Reading mutations at a nanobody interface with a CBS domain-containing protein

Target, a CBS domain-containing protein: MKTGTACNRTVFCVDGNESAREASRLMREHHVGDLVITREERGRRVPVGLVTDRDLVLEVLAQDIDPEMVTVGDLFTGPRLITAAVDEDLEDTVHSMRSHGVRRVPVVDKDGALVGIITMDDMLGLMAGQLLDVTRLISRQTEIEVERRQA

Starting nanobody: QVQLVESGGGSVQAGGSLRLSCAASGSTISDYNMGWYRQAPGKQRELVAAILRSGSTNYADFVKGRFTISRDNAKNTVYLQMNSLKPEDTAVYYCKARESIYGGGRAAYDYWGQGTQVTVSS

Here is the predicted structure of the unmutated complex.
């Protein structure tokens, strides 16, 4: 399965110049726990960072930093942003996330433009669904065999 | 791992100036969000000033306009220039380095120095 097939294509974005306060308001308004920090390049949105509600708590509130006086670009952008290619195998994305210790990554196309986001929760949901299908197959097979023996 | 050593503390009369230094070793400070904190006896440790990896600065309301945080990446050192000192600035001042995080919820760690005493007499 390709990462682009598994990823969530509904993703909320914020410009790096927006304050940490405004990012908090956007998370509340859209009922999301993360935002992709983007920059526009040639009509495309390019991910340059990622900010979560946990990041705001730990890096702004817990650090006694005034959330109106700092931007998300100041805290949560950099050249070491971990991303996944839309056409890479999902297994390679999982390996990359595990080796870098990240629970979510932006997904990009061949030009680096934002396609979506993939999270550990999304992958767990996919795997749990597959396991459930196998369990239902086993249960159905047992039911059929019991019925045949009683016949 | 980063190790931090503060210096420049001491006694000064009200209205005076001090410059605190925080020399780092083991890692390059440009990869960290750096800050100065202070703790007076019987009080909680509080932020004085921060300088983020980006170079942006943030100051507590009580010290804005009197103190300036800066860094020198070539010397791997962060400074706190303290002007117009008041007796209420008397405290132990600590340097902190906090790991920058990039995407995906990686845990960040705090590294603290041992502190330097600042005493401002009336």
């Amino acid at each position: 399965m390709k990462t682009g097939t598994a990823c969530n294509r509904t993703v909320f974005c914020v410009d790096g110049n927006e304050s940490a306060r405004e990012a908090s308001r956007l998370m509340r308004e859209h009922h999301v726990g993360d935002l992709v920090i983007t920059r526009e390049e040639r009509g495309r949105r390019v991910p340059v960072g990622l900010v979560t509600d946990r990041d705001l708590v730990l890096e702004v509130l817990a650090q006694d930093i005034d959330p109106e006086m700092v931007t998300v670009g100041d805290l949560f952008t950099g050249p070491r942003l971990i991303t996944a290619a839309v056409d890479e195998d999902l297994e390679d994305t999982v390996h990359s996330m595990r080796s870098h210790g990240v629970r979510r990554v932006p997904v990009v196309d061949k030009d680096g433009a934002l396609v979506g986001i993939i999270t550990m929760d999304d992958m767990l949901g996919l795997m749990a669904g597959q396991l459930l299908d196998v369990t239902r197959l086993i249960s159905r097979q047992t039911e059929i065999e019991v019925e045949r023996r009683q016949a | 791992q980063v190790q931090l050593v503060e210096s420049g503390g001491g006694s000064v009369q009200a209205g005076g100036s001090l410059r605190l230094s925080c020399a780092a070793s083991g890692s390059t400070i440009s990869d960290y969000n750096m800050g100065w904190y202070r703790q007076a006896p019987g009080k909680q440790r509080e932020l004085v000033a921060a300088i983020l990896r980006s170079g942006s600065t943030n100051y507590a309301d009580f010290v804005k306009g009197r103190f300036t945080i800066s860094r020198d990446n070539a010397k791997n050192t962060v400074y706190l220039q303290m002007n117009s000192l008041k007796p209420e600035d008397t405290a132990v001042y600590y340097c902190k380095a906090r790991e920058s995080i990039y995407g995906g919820g990686r845990a960040a760690y705090d590294y603290w120095g041992q502190g330097t005493q600042v005493t401002v007499s009336s």

The site combines a helical surface, including target Asp55, Glu59, Gln63, Asp74 and Leu75, with neighbouring strands and the loop from Phe76 to Ile82. The nanobody meets it through its three CDR loops and some framework residues. Numbering is sequential along each chain rather than following an antibody scheme, and mutations always refer to the binder. All structures and outcomes here come from computation, not experiment.

1. Does the L52F/S100V mutant improve binding to the target? Prediction: yes, an improvement. In CDR2, Leu52 rests against target Asp74 and Leu75; Phe52 keeps both and also reaches Ile65 and Val70, though binder Ser54 stops packing against Asp74. In CDR3, Ser100 has no lasting contact, and Val100 only grazes target Leu75 and Thr77. Wider hydrophobic coverage by the ring is a plausible cause, but the mutations arrive together. Both are carried forward.

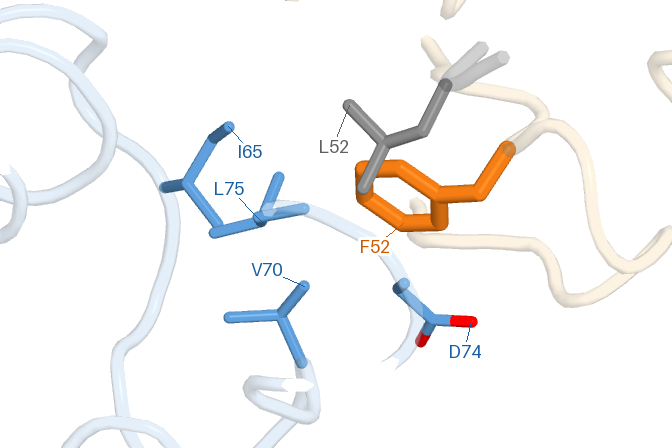
L52F is shown with the old side chain in gray, the new one in orange, and target Ile65, Val70, Asp74 and Leu75 in blue. Throughout, dashed lines are the polar contacts of just the one model drawn; the text follows the consensus of the predictions, so the two can differ.

2. Claim: the Y102F mutant binds better than the running best. Agree or disagree? Prediction: disagree; it is about equal. Tyr102 in CDR3 lies against target Thr77, Gly78, Arg80 and Leu81 and hydrogen-bonds to Arg80. Phenylalanine loses that bond but keeps the packing and adds Phe76, while binder Ile101 eases off target Glu59 and Phe76. The ring seems to matter more than its hydroxyl. Tyr102 stays.

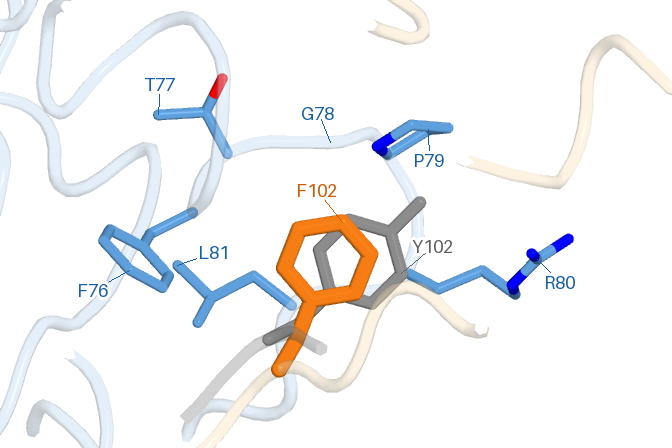
Y102F is shown beside the target loop from Phe76 to Leu81.

3. Where does the V100G/Y102F mutant land relative to the running best? Prediction: on par. Gly100 retains only a faint contact with target Leu75. Phe102 still covers target Thr77, Gly78 and Arg80, without the hydrogen bond or the Leu81 packing. Since Y102F alone is also neutral, the valine side chain appears to contribute little. Neither mutation is kept.

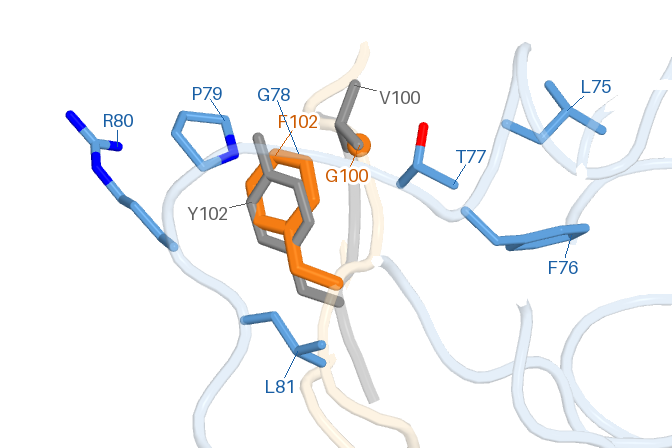
V100G and Y102F are shown with target residues Leu75 through Leu81.

4. Does the R53Y mutant represent a gain in binding? Prediction: no, a regression. Arg53 in CDR2 hydrogen-bonds to the backbone of target Thr77. Tyrosine instead lies against Thr77, Gly78 and Pro79, and the backbone of binder Gly104 gains a bond to target Asp55. A flexible, charged hydrogen-bond donor may suit this loop better than a rigid ring. Arg53 remains.

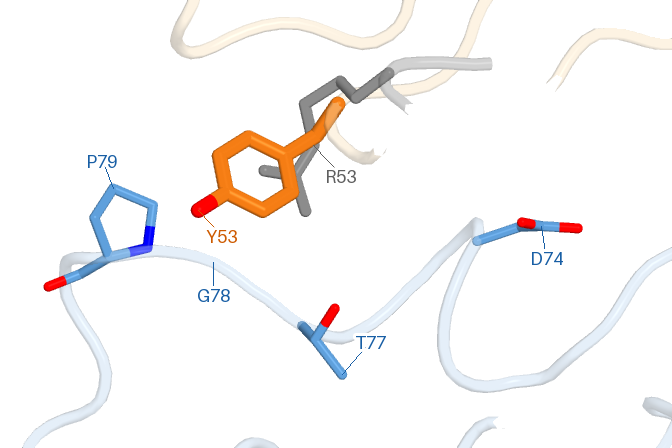
R53Y is shown near target Asp74, Thr77, Gly78 and Pro79.

5. Claim: the G103A/G105N mutant is a better binder than the running best. Agree or disagree? Prediction: disagree; the two are about level. In CDR3, Gly103 brushes target Leu50 and Arg104, whereas Ala103 packs against Leu50. Asn105 meets target Val102, where glycine has no consistent partner. These added contacts bring no net benefit, and both glycines stay.

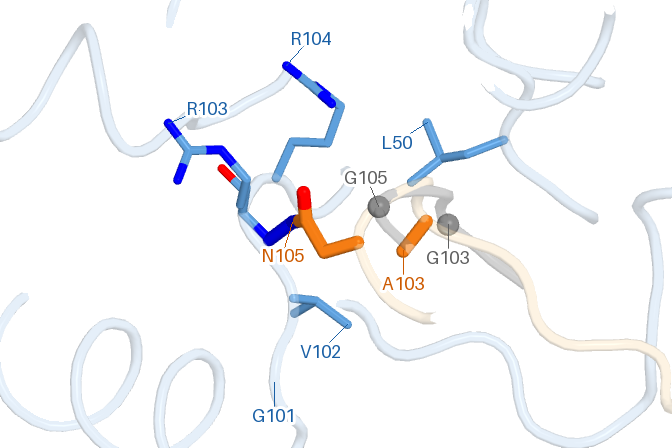
G103A and G105N are shown with target Leu50 and Gly101 through Arg104.

6. Where does the R53Q/R98H mutant fall against the running best? Prediction: below it. Gln53 loses the bond to the target Thr77 backbone and only skims that loop. In CDR3, Arg98 forms a salt bridge with target Glu59, bonds to the Leu58 backbone and leans on Gln63; His98 keeps only packing and a hydrogen bond with Glu59. Shorter, largely uncharged side chains probably serve this acidic surface less well, though the blame cannot be divided. Both arginines remain.

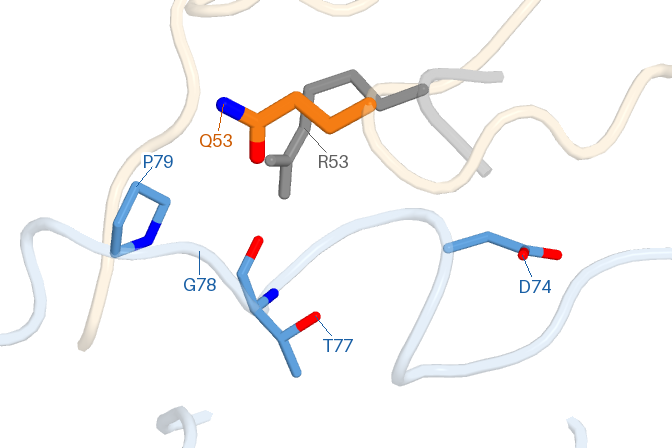
R53Q is shown near target Asp74, Thr77, Gly78 and Pro79.

7. Does the F52I mutant improve binding? Prediction: no, a large regression. Phe52 spans target Ile65, Val70, Asp74 and Leu75, but with isoleucine no reliable binding arrangement emerges, so there are no new contacts to compare. Leucine does allow a complex, which suggests that isoleucine's branching next to the backbone is a problem beyond its smaller size. Phe52 stays.

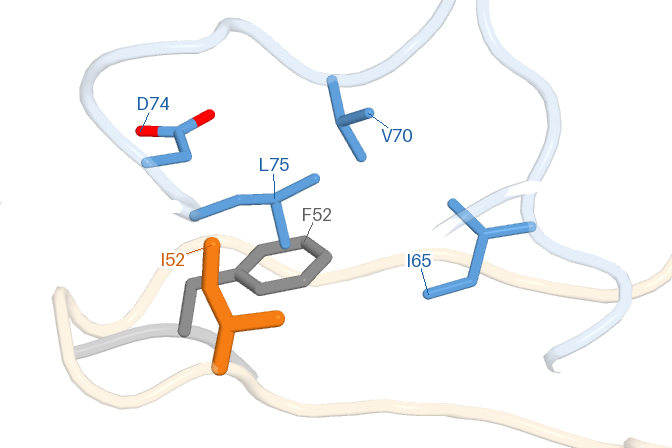
F52I is shown with target Ile65, Val70, Asp74 and Leu75.

8. Claim: the D110Q mutant outperforms the running best. Agree or disagree? Prediction: disagree; it binds worse. Position 110, late in CDR3, makes only glancing contact with target Gln63 as either aspartate or glutamine. The contacts do not explain the loss. Asp110 is retained.

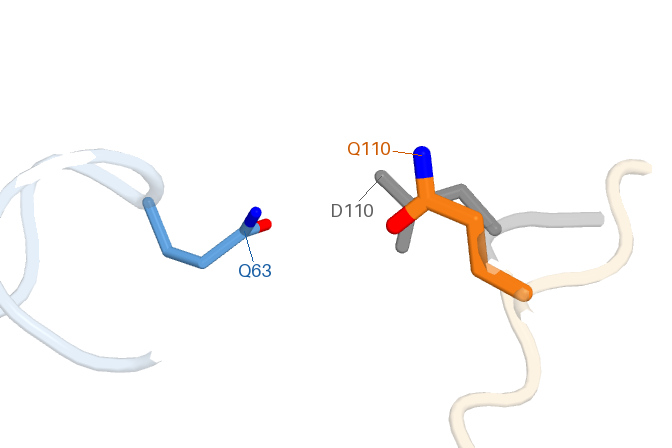
D110Q is shown beside target Gln63.

9. Where does the I101T/A107H mutant stand relative to the running best? Prediction: on par. Ile101 in CDR3 packs against target Asp55, Glu59 and Phe76, while the smaller threonine only brushes these and Leu75. Further along the loop, His107 gives up alanine's light contacts with target Leu58 and Glu59. Snug packing at position 101 appears dispensable, but neither mutation is adopted.

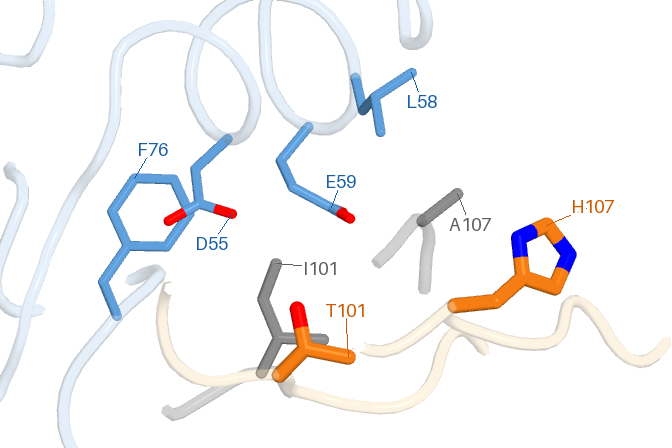
I101T and A107H are shown with target Asp55, Leu58, Glu59 and Phe76.

10. Does the S54R mutant strengthen binding? Prediction: no; binding is neither better nor worse. Ser54 in CDR2 hydrogen-bonds to target Asp74. The longer arginine forms no salt bridge there, instead bonding to target Asn17 and the backbone of Gly73, against which it also packs. One set of polar contacts seems to replace another of similar worth. Ser54 stays.

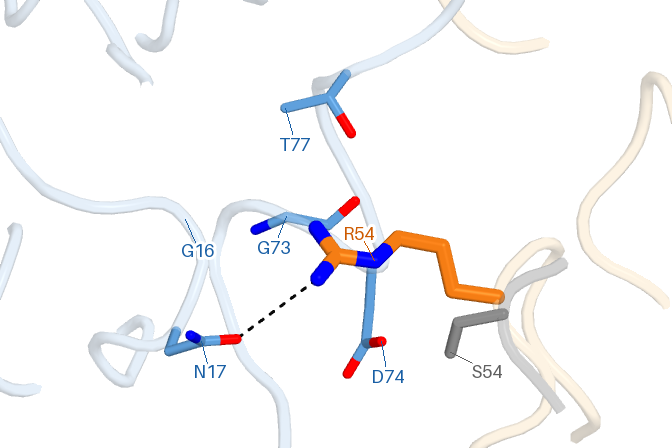
S54R is shown with target Gly16, Asn17, Gly73, Asp74 and Thr77.

11. Claim: the G103N mutant binds better than the running best. Agree or disagree? Prediction: agree, it binds better. Where glycine hardly meets the target, Asn103 packs against target Leu50, Ile82 and Val102 and hydrogen-bonds to the backbones of Ile82 and Arg104. The backbone of binder Gly105 also bonds to target Asp55, although Ile101 loosens. An amide can both donate and accept hydrogen bonds, which probably supplies what alanine's methyl group cannot in mutant 5. G103N joins the running best.

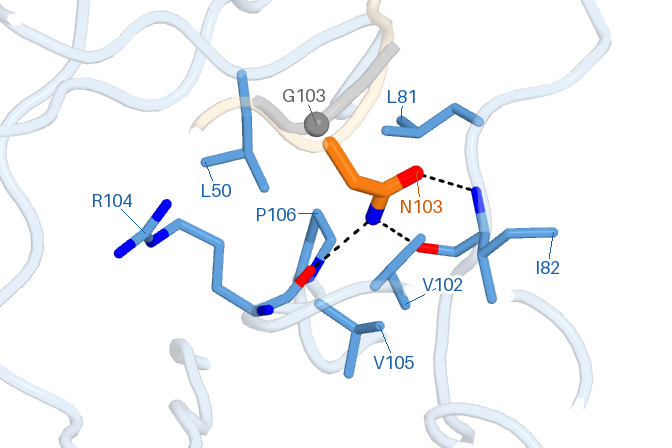
G103N is shown among target Leu50, Leu81, Ile82, Val102 and Arg104 through Pro106.

12. Where does the R106G mutant land relative to the running best? Prediction: above it. Arg106 in CDR3 sits loosely by target Arg54, Asp55 and Leu58. With glycine, the backbone hydrogen-bonds to target Arg54, and the backbone of binder Gly104 gains a bond to target Arg104. Removing a bulky positive side chain near a target arginine may let the loop settle closer. R106G is carried forward.

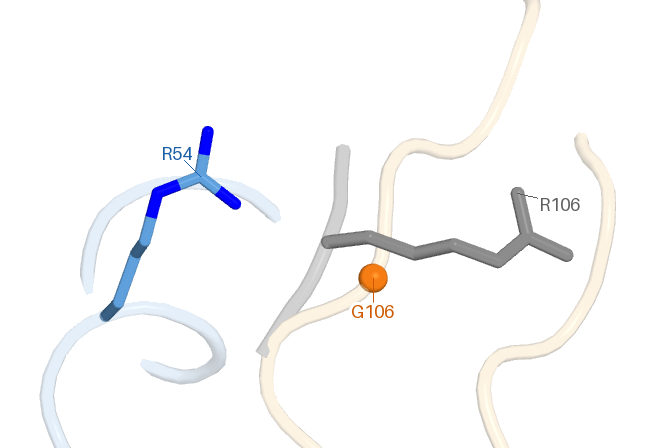
R106G is shown beside target Arg54.

13. Does the Y102R mutant represent an improvement in binding? Prediction: no, a regression. In the running best, Tyr102 covers target Thr77, Gly78, Arg80 and Leu81 and shares a backbone-to-backbone bond with Leu50. Arginine instead packs against target Arg80 and Ile82 and bonds to the His100 backbone, putting its positive charge close to that of Arg80. The salt bridge between binder Asp31 and Arg80 also disappears. Repulsion and the missing ring are likely causes. Tyr102 remains.

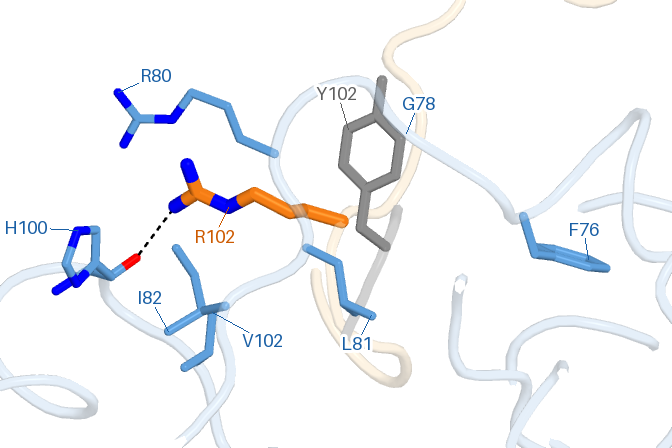
Y102R is shown with target Phe76, Gly78, Arg80 through Ile82, His100 and Val102.

14. Claim: the D31G mutant is a better binder than the running best. Agree or disagree? Prediction: disagree; it binds worse. Asp31 in CDR1 forms the salt bridge with target Arg80, whereas glycine merely grazes Thr77. Binder Gly104 also loses its backbone bond to target Arg104. As in the previous mutant, Arg80 seems to favor a negative partner. Asp31 stays.

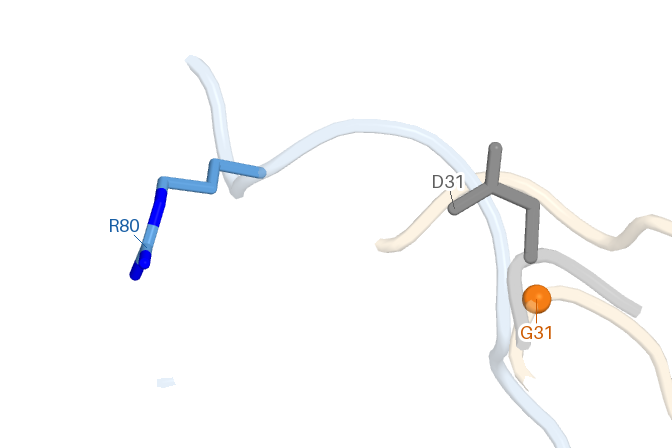
D31G is shown beside target Arg80.

15. Where does the I101F mutant fall against the running best? Prediction: below it. By now Ile101 lightly touches target Leu50, Asp55, Glu59, Leu75 and Phe76; phenylalanine leaves these for Pro79. Binder Asn33, Arg53 and Asn58 gain contacts, but three established pairings with the target go: Asp31 with Arg80, Phe52 with Leu75, and Ser56 with Asp74. Given that threonine is tolerated, the ring is probably too bulky for the original spot. Ile101 is retained.

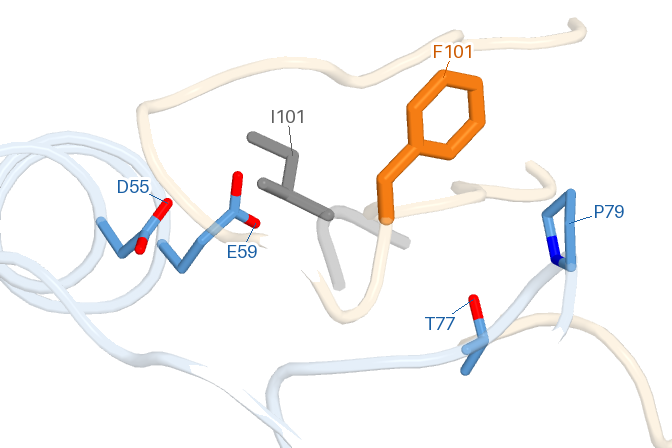
I101F is shown with target Asp55, Glu59, Thr77 and Pro79.

16. Does the R53K/N103G mutant improve binding? Prediction: no, a large regression. Lys53 packs against target Thr77 and bonds to its backbone, where Arg53 now makes only light contact. Gly103 surrenders asparagine's bonds to target Ile82 and Arg104 and its packing against Ile82 and Val102. The nanobody shifts, gaining contacts through Asn33 and Asn58 but losing the Asp31 salt bridge and the packing of Phe52 on target Leu75 and Arg98 on target Glu59. Mutant 11 suggests that losing asparagine contributes, though lysine's share is unknown. Neither mutation is kept.

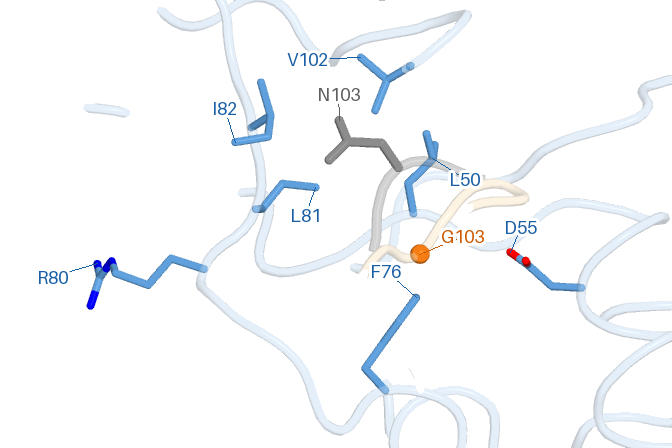
N103G is shown with target Leu50, Asp55, Phe76, Arg80 through Ile82 and Val102.

The best design overall is mutant 12, carrying L52F, S100V, G103N and R106G. It is predicted to bind far better than the starting nanobody, with moderate confidence in the modelled interface.

Final nanobody: QVQLVESGGGSVQAGGSLRLSCAASGSTISDYNMGWYRQAPGKQRELVAAIFRSGSTNYADFVKGRFTISRDNAKNTVYLQMNSLKPEDTAVYYCKAREVIYNGGGAAYDYWGQGTQVTVSS

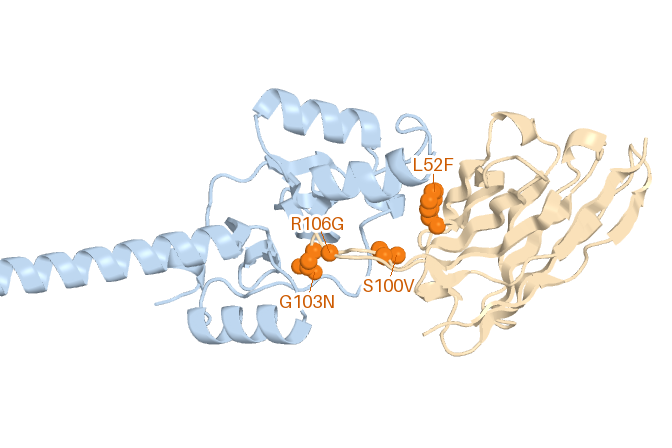
The whole final complex is shown with the target in pale blue, the binder in pale orange, and side chains that differ from the start as orange spheres.

For this target, the predictions favor phenylalanine at binder position 52, across target Ile65, Val70 and Leu75, and an aromatic ring at 102, along the Thr77 to Leu81 loop. They favor asparagine at 103 to pair with the target backbone, followed by glycines whose own backbones can reach target Arg104, Asp55 and Arg54. Complementary charges hold the flanks, with binder Asp31 facing target Arg80 and binder Arg98 facing target Glu59. Binder Ser54 and Ser56 supply hydrogen bonds to target Asp74, and Tyr37 and Lys96 to target Gln63, though of these only position 54 is varied.

Positions 54 and 100 appear forgiving, while Arg53 and Asp110 are best left in place. The predictions disfavor isoleucine at 52, a bulky ring at 53 or 101, arginine at 102 or 106 near the target's own arginines, and removal of the acid at 31.